# Substitutions in a minibinder against a Bacteroidales polymer-forming cytoskeletal protein

A site built largely from β-strands poses a double chemical problem. Its exposed backbone amides and carbonyls need hydrogen-bond partners at the right spacing, while its interleaved nonpolar and polar side chains need compatible neighbours. Such a site, on a polymer-forming cytoskeletal protein from Bacteroidales, was the target of a 74-residue minibinder. All structures and binding effects described here were computed, not observed experimentally.

Target sequence: MNMELAKVKKAVEPEVSVNDISRISARTVIKGEISSENDIRVDGKVNGKIFSKGKIVVGPQAIIEGGLACTNVDFLGTMKGDIYVKDLLTVKSNATIEGNINVNKLQVEMGAQINGSCHMITSEEFEKQLSNYVTTVVPEKPSTSVPNKK

Starting binder: GKRIAFLLENDSKDGKARLYRLEYDENGELIREELLEEFEISKDEKERRYENEKLMNLLQKESEIGEFSFRKKN

Predicted structure:
């Protein structure tokens, strides 16, 4: 068998961009679930649930029906459904949200429209709600899990 | 002109929840910060729901003045 040292000699590691952002363009329609560890920009239409560990920017032309969960949101578009934000949701001018908002901090700018409820939650409450949210959106597959490490 | 925003926040450092009315100039600089309501973050779920209802009612009232729309669903 060939256990060569070729790995050492061809070690040109690919450098990925540290500012990778997942983008859904204005002409895109998605039915389903979106999950990313990176920031997400939505300019299209999404019928389903969106999750990011980072920031989501919902552009002024975006339409979301379903759910949104992440750490921070700049919301400029239109949504119907539930929003779960660990830290700050900023609802910008001309944005429209109909549904339940669960956040630690909420900023609402002039011209925004909100129809529904808003609940101020802690980080612990967010993590509990996120666990239920992720279970229904993204199948829980332990790819790097270490259940009894130590 | 001026831009109006409302900020609801939980401050884990001092254990308080606050509602602010914020005013910004045309350059995006904060020119006025008005505290509208402040209270201790309750550990009791019934108290937090009551406090949240008060905040939503205040936000709805301010929306009628602040040129944004907030309608609380029944």
């Amino acid at each position: 068998m060939n256990m060569e040292l070729a790995k050492v000699k061809k070690a040109v590691e690919p450098e990925v961009s540290v500012n990778d952002i997942s983008r859904i363009s204005a002409r895109t329609v998605i039915k389903g679930e979106i999950s990313s560890e990176n920031d997400i920009r939505v300019d299209g239409k999404v019928n389903g649930k969106i999750f990011s560990k980072g920031k989501i920017v919902v552009g002024p032309q975006a339409i979301i029906e379903g759910g949104l969960a992440c750490t921070n949101v700049d919301f400029l578009g239109t949504m119907k459904g539930d929003i779960y934000v660990k830290d700050l949701l900023t609802v910008k001018s001309n944005a429209t949200i109909e549904g339940n908002i669960n956040v630690n901090k909420l900023q609402v700018e002039m011209g925004a429209q909100i129809n529904g409820s808003c609940h101020m939650i802690t980080s612990e409450e967010f993590e509990k709600q996120l666990s239920n949210y992720v279970t229904t959106v993204v199948p829980e597959k332990p790819s790097t899990s270490v259940p009894n490490k130590k | 002109g001026k831009r109006i925003a409302f900020l609801l926040e939980n401050d884990s450092k001092d254990g308080k929840a606050r509602l602010y009315r914020l005013e910004y100039d045309e350059n995006g600089e904060l020119i006025r910060e008005e505290l509208l309501e402040e209270f201790e973050i309750s550990k009791d779920e019934k108290e937090r729901r009551y406090e949240n209802e008060k905040l939503m009612n205040l936000l709805q009232k301010e929306s009628e003045i602040g040129e944004f729309s907030f309608r609380k669903k029944n």

In the starting model, the binder's first strand paired with the target backbone, joining binder Ile4, Phe6, Leu8 and Asn10 to target Met110, Val108, Leu106 and Asn104, respectively. The binder's C-terminal loop ran along target Gly111 to Gly116, and its helix lay against target Cys118 to Met120 and reached Glu125.

Each variant was compared with its parent, the best design at that point. Residues belong to the binder unless assigned to the target.

## Ala5→Val

Ala5→Val was predicted to be affinity-reducing. Valine, like alanine, lay against target Gln107 and Glu109, and new contacts elsewhere with target Lys9 did not compensate. A branched nonpolar group may suit these polar neighbours poorly, although the contacts alone did not explain the loss.

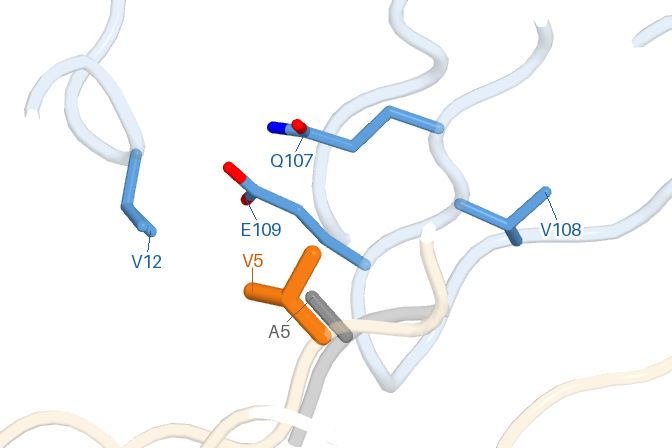
Ala5→Val by target Val12, Gln107, Val108 and Glu109, with the parent overlaid on the new pose (in close-ups, old side chains are gray, new ones orange and target residues blue). These views use one predicted model apiece and draw its polar contacts as dashes; a bond that most other predictions lack is treated as absent in the text.

## Arg3→Asn, Leu7→Asn and Leu8→Phe

The computed outcome of these substitutions was a large loss of binding. No reliable complex was obtained. In the parent, Leu7 had rested on target Gln107 and Leu8 on target Met120, while Arg3 had no persistent partner. Asparagine is a poor strand former and phenylalanine adds bulk, but their effects could not be separated.

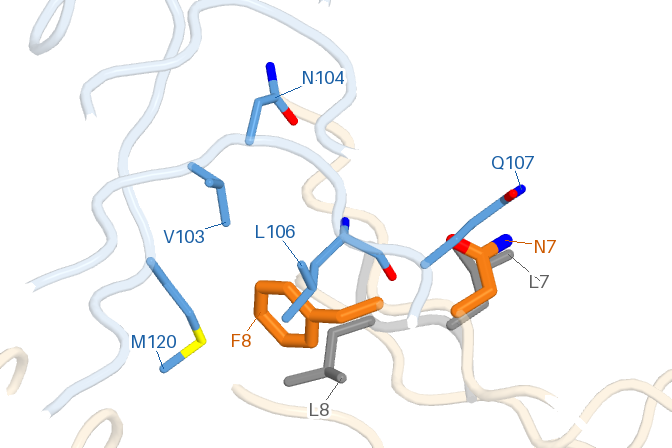
Leu8→Phe and Leu7→Asn near target Val103, Asn104, Leu106, Gln107 and Met120.

## Ala5→Ile and Glu9→Arg

Following these substitutions, predicted binding was greatly reduced. The binder could not be placed with confidence. Isoleucine added bulk beside target Gln107 and Glu109, and arginine put a positive charge where Glu9 had met target Lys105. Crowding, repulsion or both could have contributed.

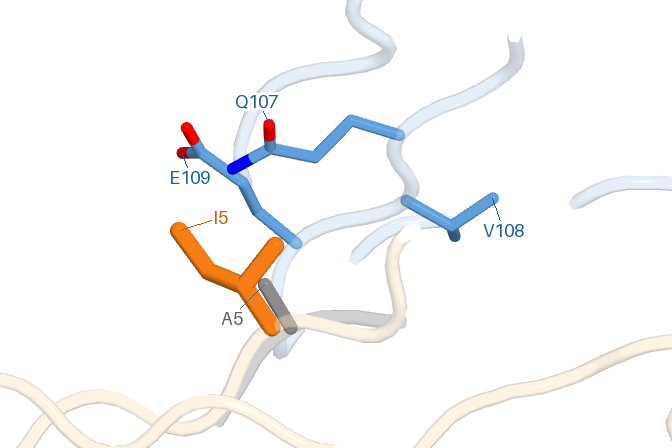
Ala5→Ile overlaid on the parent's pose, with target Gln107, Val108 and Glu109.

## Tyr24→Asp and Arg71→Lys

This variant was modelled as a worse binder than the parent. Tyr24, on the second strand, had grazed target Gln107; aspartate did not, and Ala5 also lost touch with that residue. Lys71 kept the backbone bond to target Ile114 but lacked arginine's bond to target Gly116 and contact with target Asn115. Either shortened side chain might have loosened the fit.

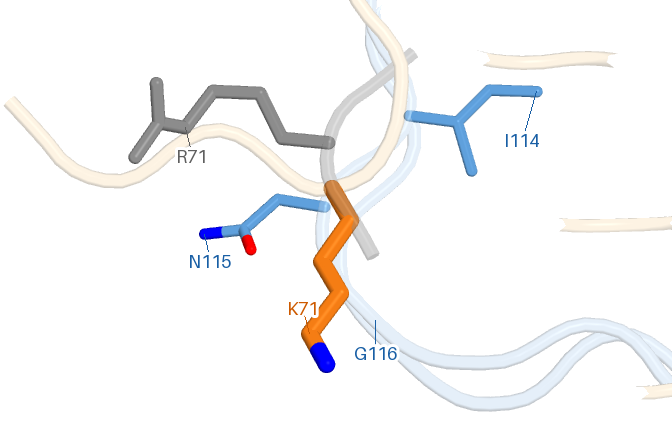
Arg71→Lys by target Ile114, Asn115 and Gly116, with the parent overlaid on the new pose.

## Arg71→Met and Lys73→His

In silico, this pair left affinity essentially unchanged. Met71 still met target Ile114 and Asn115, and His73 stayed against target Gly116. Both backbone bonds to that glycine disappeared, as did the salt bridge from Lys73 to target Glu98. These interactions near the chain end therefore seemed dispensable, perhaps because water competes well for them. The parent was retained.

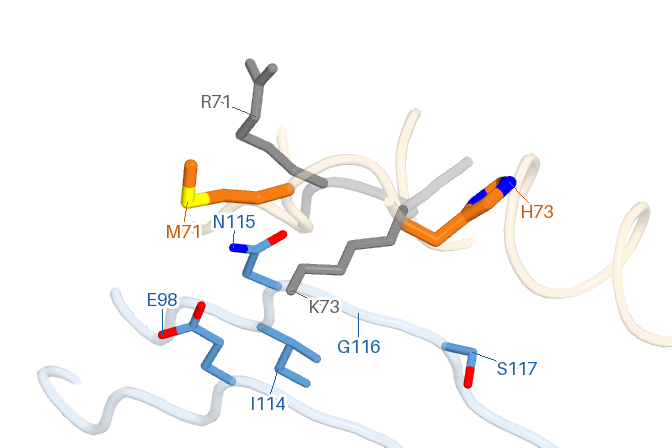
Arg71→Met and Lys73→His near target Glu98, Ile114, Asn115, Gly116 and Ser117.

## Leu8→Ile

Leu8→Ile was predicted to be affinity-neutral. Isoleucine preserved the backbone bond to target Leu106 and the packing against target Met120, as might be expected of an equally sized aliphatic residue. It was not adopted here.

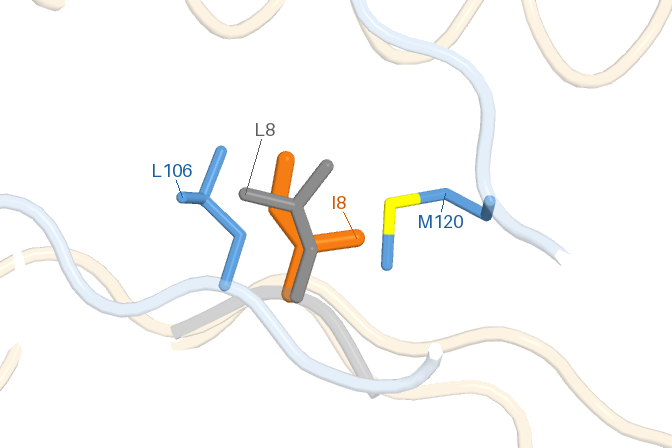
Leu8→Ile by target Leu106 and Met120, with the parent overlaid on the new pose.

## Phe70→Met

The computed outcome of Phe70→Met was no real change in binding. Methionine gave up the ring's contact with target Ile114, and the binder shifted: Asn52 settled against target Met120, while Arg71 lost its backbone bond to target Gly116. Gains and losses may have balanced, and the parent stayed in place.

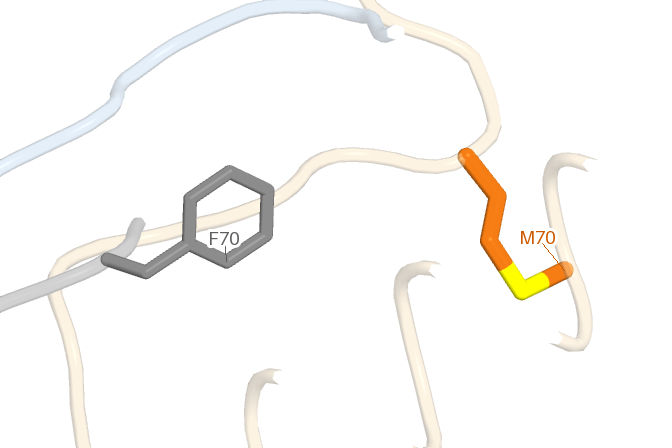
Phe70→Met with the parent overlaid on the new pose and no target residue near enough to draw.

## Phe6→Met, Leu8→Phe and Met56→Tyr

Following these substitutions, predicted binding was reduced. The backbone bonds to target Val108 and Leu106 survived, Phe8 still met target Met120, and Tyr56 on the helix reached target Ser117 as well as Cys118. The contacts thus offered no clear cause, although redistributing aromatic bulk may have spoiled the nonpolar fit.

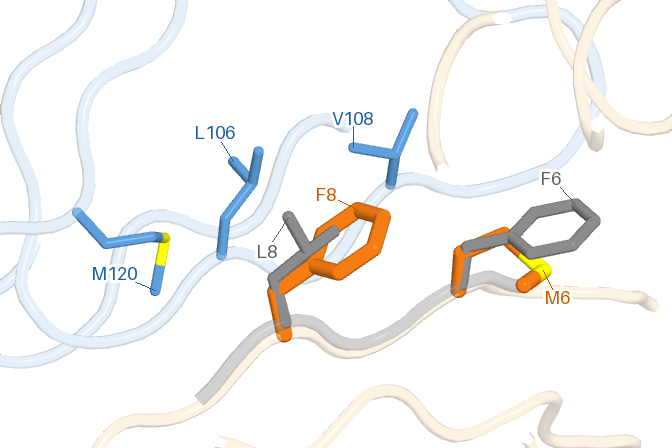
Leu8→Phe and Phe6→Met near target Leu106, Val108 and Met120.

## Glu64→Pro, Ser69→Lys and Lys72→Asn

This variant was modelled as a better binder than the parent. Ser69 had formed backbone bonds with target Ala112 and Ile114 and leaned on target Gln113; Lys69 instead bonded to target Ile114 and Gly116, suggesting a shift in register. Asn72 brushed target Ser117 rather than Gly116, and Glu67 gained a hydrogen bond to the backbone of target Gly111. Pro64 had no lasting target contact but may have stiffened the loop. No single substitution could be credited, and all three passed into the new parent.

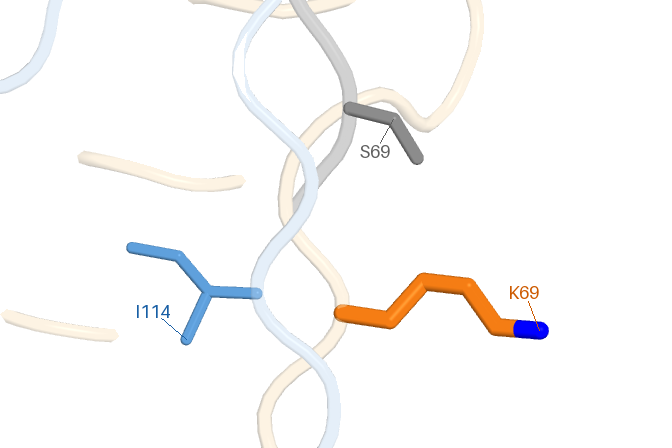
Ser69→Lys by target Ile114, with the parent overlaid on the new pose.

## Leu8→Ile, Leu59→Val and Lys69→Arg

In silico, this combination lowered affinity. Ile8 and Arg69 kept their predecessors' contacts, whereas the shorter Val59 on the helix lost a marginal contact with target Val108. Elsewhere, Asn52 gained packing against target Met120 and Arg71 lost it against target Gly116. A gap beside the target valine was one possible cause.

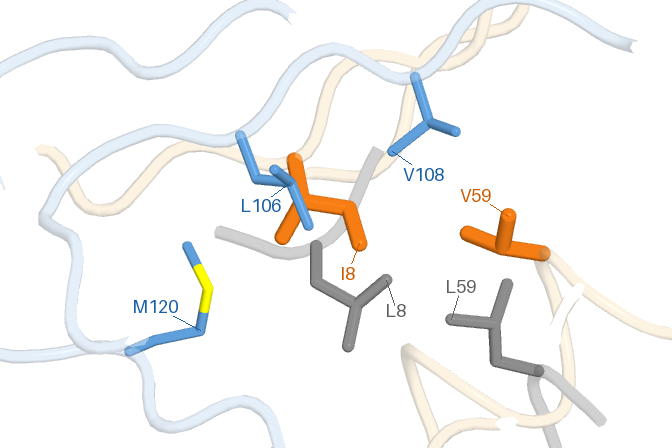
Leu8→Ile and Leu59→Val near target Leu106, Val108 and Met120.

## Leu8→Ile

Made alone in the current parent, Leu8→Ile was predicted to be affinity-enhancing. Its partners remained target Leu106 and Met120, so the contacts did not account for the gain. Isoleucine's preference for strands may have helped, but its earlier neutrality suggested dependence on context. The result also implicated Leu59→Val, Lys69→Arg or both in the preceding loss. This variant became the parent.

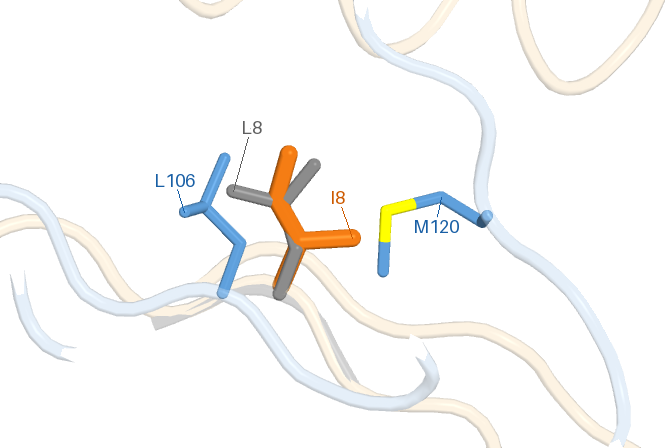
Leu8→Ile near target Leu106 and Met120.

## Ile8→Trp and Asn10→His

The computed outcome of this pair was a large loss of binding. Trp8 kept the contacts with target Leu106 and Met120. His10 pressed against the same methionine, which Asn10 had only skimmed in this parent, while Met56 lost contact with it. The two rings may have crowded the helix away from that residue.

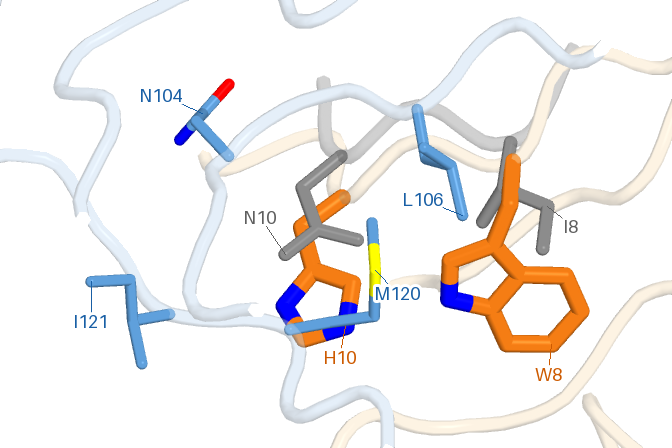
Ile8→Trp and Asn10→His near target Asn104, Leu106, Met120 and Ile121.

## Phe6→Leu, Asn52→Gly and Glu53→Gln

Following these substitutions, predicted binding was sharply reduced. Leu6 kept the backbone bond to target Val108 but no longer reached target Met110. Glycine removed the amide with which Asn52 had bonded to the backbone of target Cys118 and Met120, and it also tends to destabilize helices.

The binder moved, bringing Gly52 to target Gly116, Gln53 just within reach of target Ile114, and Glu45 and Arg48 to target His119 and Met120, respectively. Met56, Lys69 and Phe70 all lost contacts. The shift could not be assigned to one substitution.

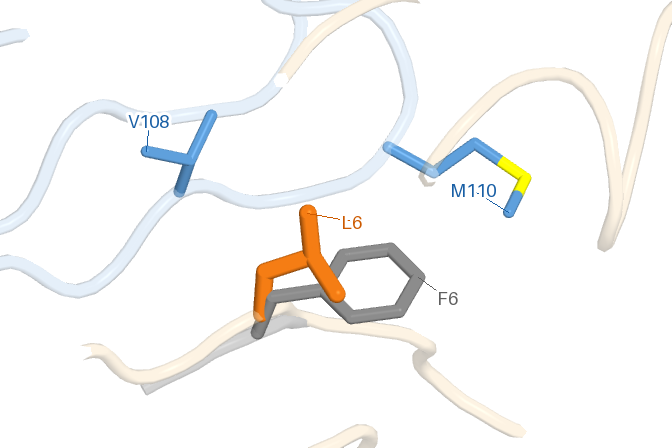
Phe6→Leu near target Val108 and Met110.

## Ile4→Pro

The Ile4→Pro variant was modelled as a far worse binder than the parent. It yielded no dependable binding geometry. Ile4 had met target Met110 through both backbone and side chain. Proline lacks an amide hydrogen and fits poorly in a paired strand, so it probably disrupted this end of the pairing.

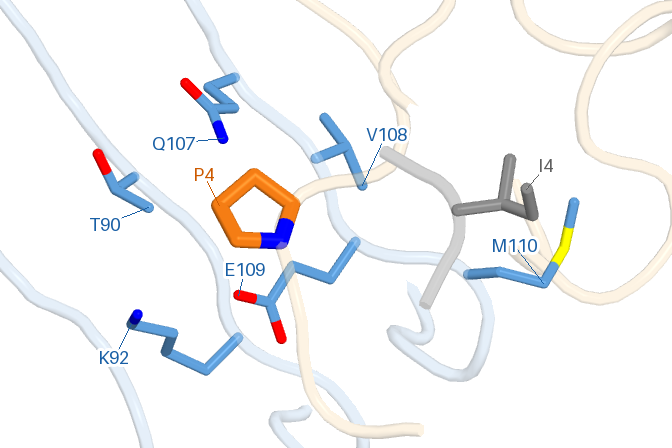
Ile4→Pro overlaid on the parent's pose, with target Thr90, Lys92, Gln107, Val108, Glu109 and Met110.

## Ile8→Tyr, Met56→Trp and Phe68→Met

In silico, this combination lowered affinity severely. The position of the binder became uncertain. Ile8 and Met56 had both lain against target Met120, so enlarging them together may have overfilled that space. The ring of Phe68, which had covered target Val108 and Ala112, was removed at the same time and offered another explanation.

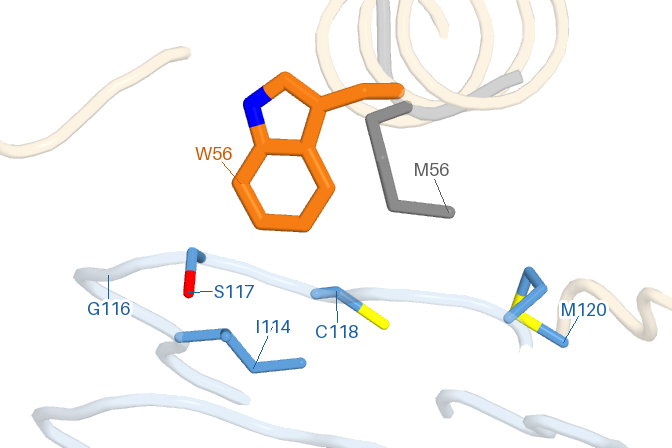
Met56→Trp overlaid on the parent's pose, with target Ile114, Gly116, Ser117, Cys118 and Met120.

## Phe6→Leu

Phe6→Leu alone was predicted to be strongly affinity-reducing. No well-defined complex emerged. Leucine can make the same backbone bond to target Val108, so the loss probably reflected the missing ring, which had reached target Met110 and may also have supported the binder's fold. Both earlier variants lacking Phe6 had likewise fared worse.

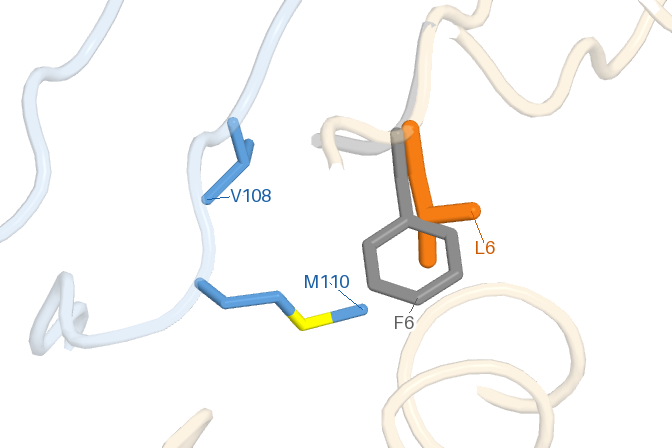
Phe6→Leu near target Val108 and Met110.

## Glu9→Asp and Leu59→Gln

The computed outcome of this pair was a large loss of binding. Asp9 still met target Lys105, and Gln59 grazed target Val108 but no longer Leu106. The binder shifted, moving Met56 from target Met120 to Leu106 and separating Phe6 from target Met110. Aspartate's low strand propensity or a polar amide among nonpolar residues could have been responsible.

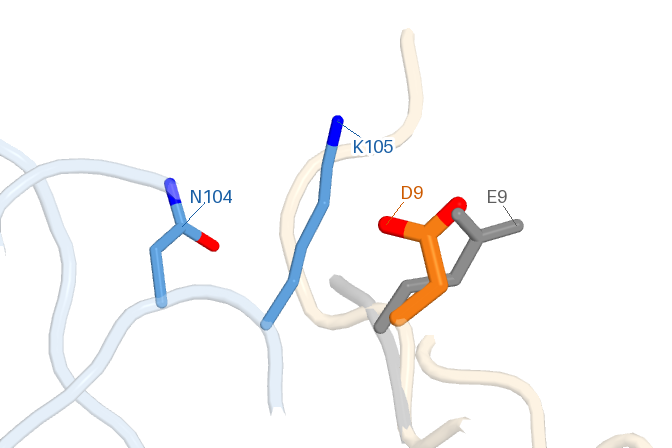
Glu9→Asp near target Asn104 and Lys105.

## Ala5→Ile

Following Ala5→Ile alone, predicted binding was greatly reduced. The calculation did not settle on a credible complex. Together with the milder loss for valine, this suggested little room for branched side chains beside target Gln107 and Glu109. Isoleucine might therefore have sufficed for the earlier loss alongside Glu9→Arg.

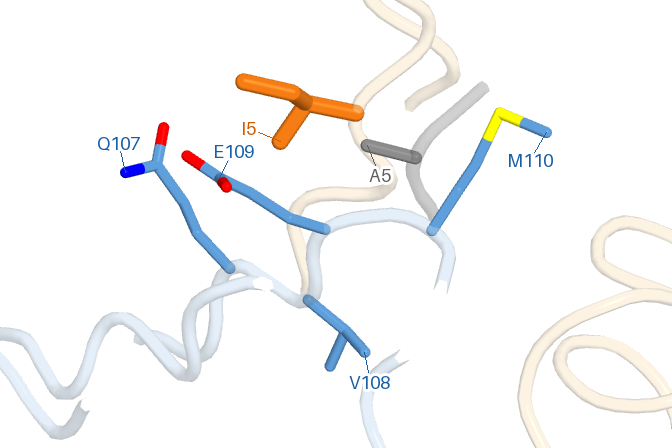
Ala5→Ile near target Gln107, Val108, Glu109 and Met110.

## Asn10→Leu and Ser12→Glu

This variant was modelled as a better binder than the parent. Where Asn10 had made only glancing contacts, Leu10 formed a backbone bond with target Asn104 and nestled against target Met120 and Ile121. Ser12, in the following loop, had lacked a stable partner; Glu12 lay against target Thr122 and hydrogen-bonded to target Ser123, including its backbone. Arg48 also gained a bond to the backbone of target Met120. Added nonpolar burial and a carboxylate at the start of a target helix were both plausible contributors, and both substitutions were kept.

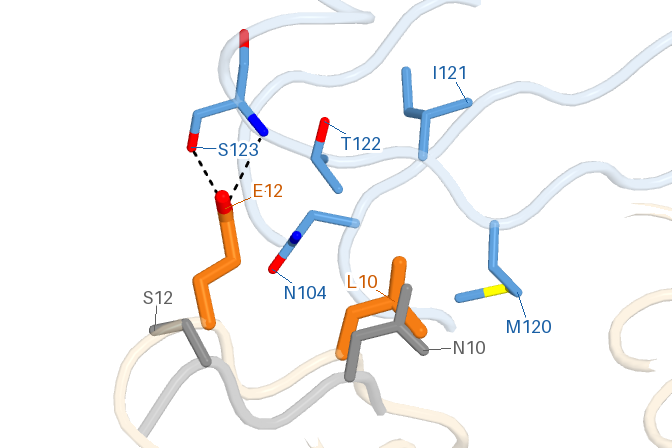
Asn10→Leu and Ser12→Glu near target Asn104, Met120, Ile121, Thr122 and Ser123.

## The final design and the demands of the site

The best design carried Leu8→Ile, Asn10→Leu, Ser12→Glu, Glu64→Pro, Ser69→Lys and Lys72→Asn. It was predicted to bind far better than the starting binder, through a confidently modelled interface.

Final binder: GKRIAFLIELDEKDGKARLYRLEYDENGELIREELLEEFEISKDEKERRYENEKLMNLLQKESPIGEFKFRNKN

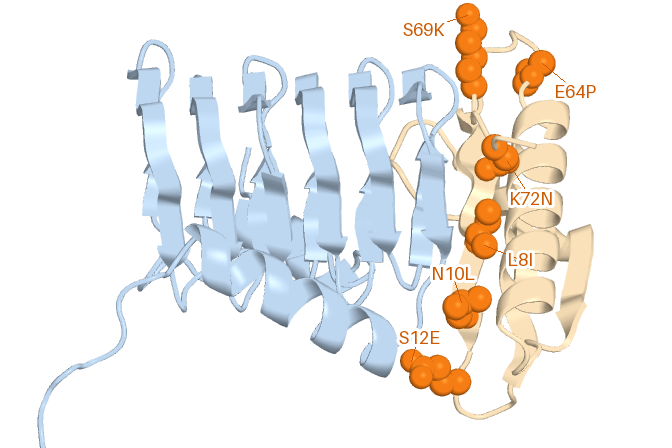
The final complex, with the target in pale blue, the binder in pale orange and side chains differing from the start as orange spheres.

The predictions favored an unbroken binder strand paired with target Asn104 to Met110. Its best-supported requirements were a small Ala5 beside target Gln107 and Glu109, an aromatic Phe6 reaching target Met110, and a pairing-competent residue such as isoleucine at position 4. Around target Met120, they favored the aliphatic Ile8 and Leu10, the latter tested only together with Glu12, which engaged target Ser123.

On the helix, the favored design retained Asn52 for bonding to the target backbone, Arg48 for a salt bridge to target Glu125, and the nonpolar Met56 and Leu59, although none was varied alone. Its loop combined Pro64, Lys69 and Asn72, paired with target Ile114 and Gly116, and held Phe68 against target Val108. Positions 70, 71 and 73 had tolerated some change in the starting binder.

The models argued most directly against proline at position 4, branched residues at 5 and leucine at 6. Aromatic residues at 8 or 56, glycine at 52, and replacements of Glu9 or Leu59 were also disfavored, though only in combination with other substitutions.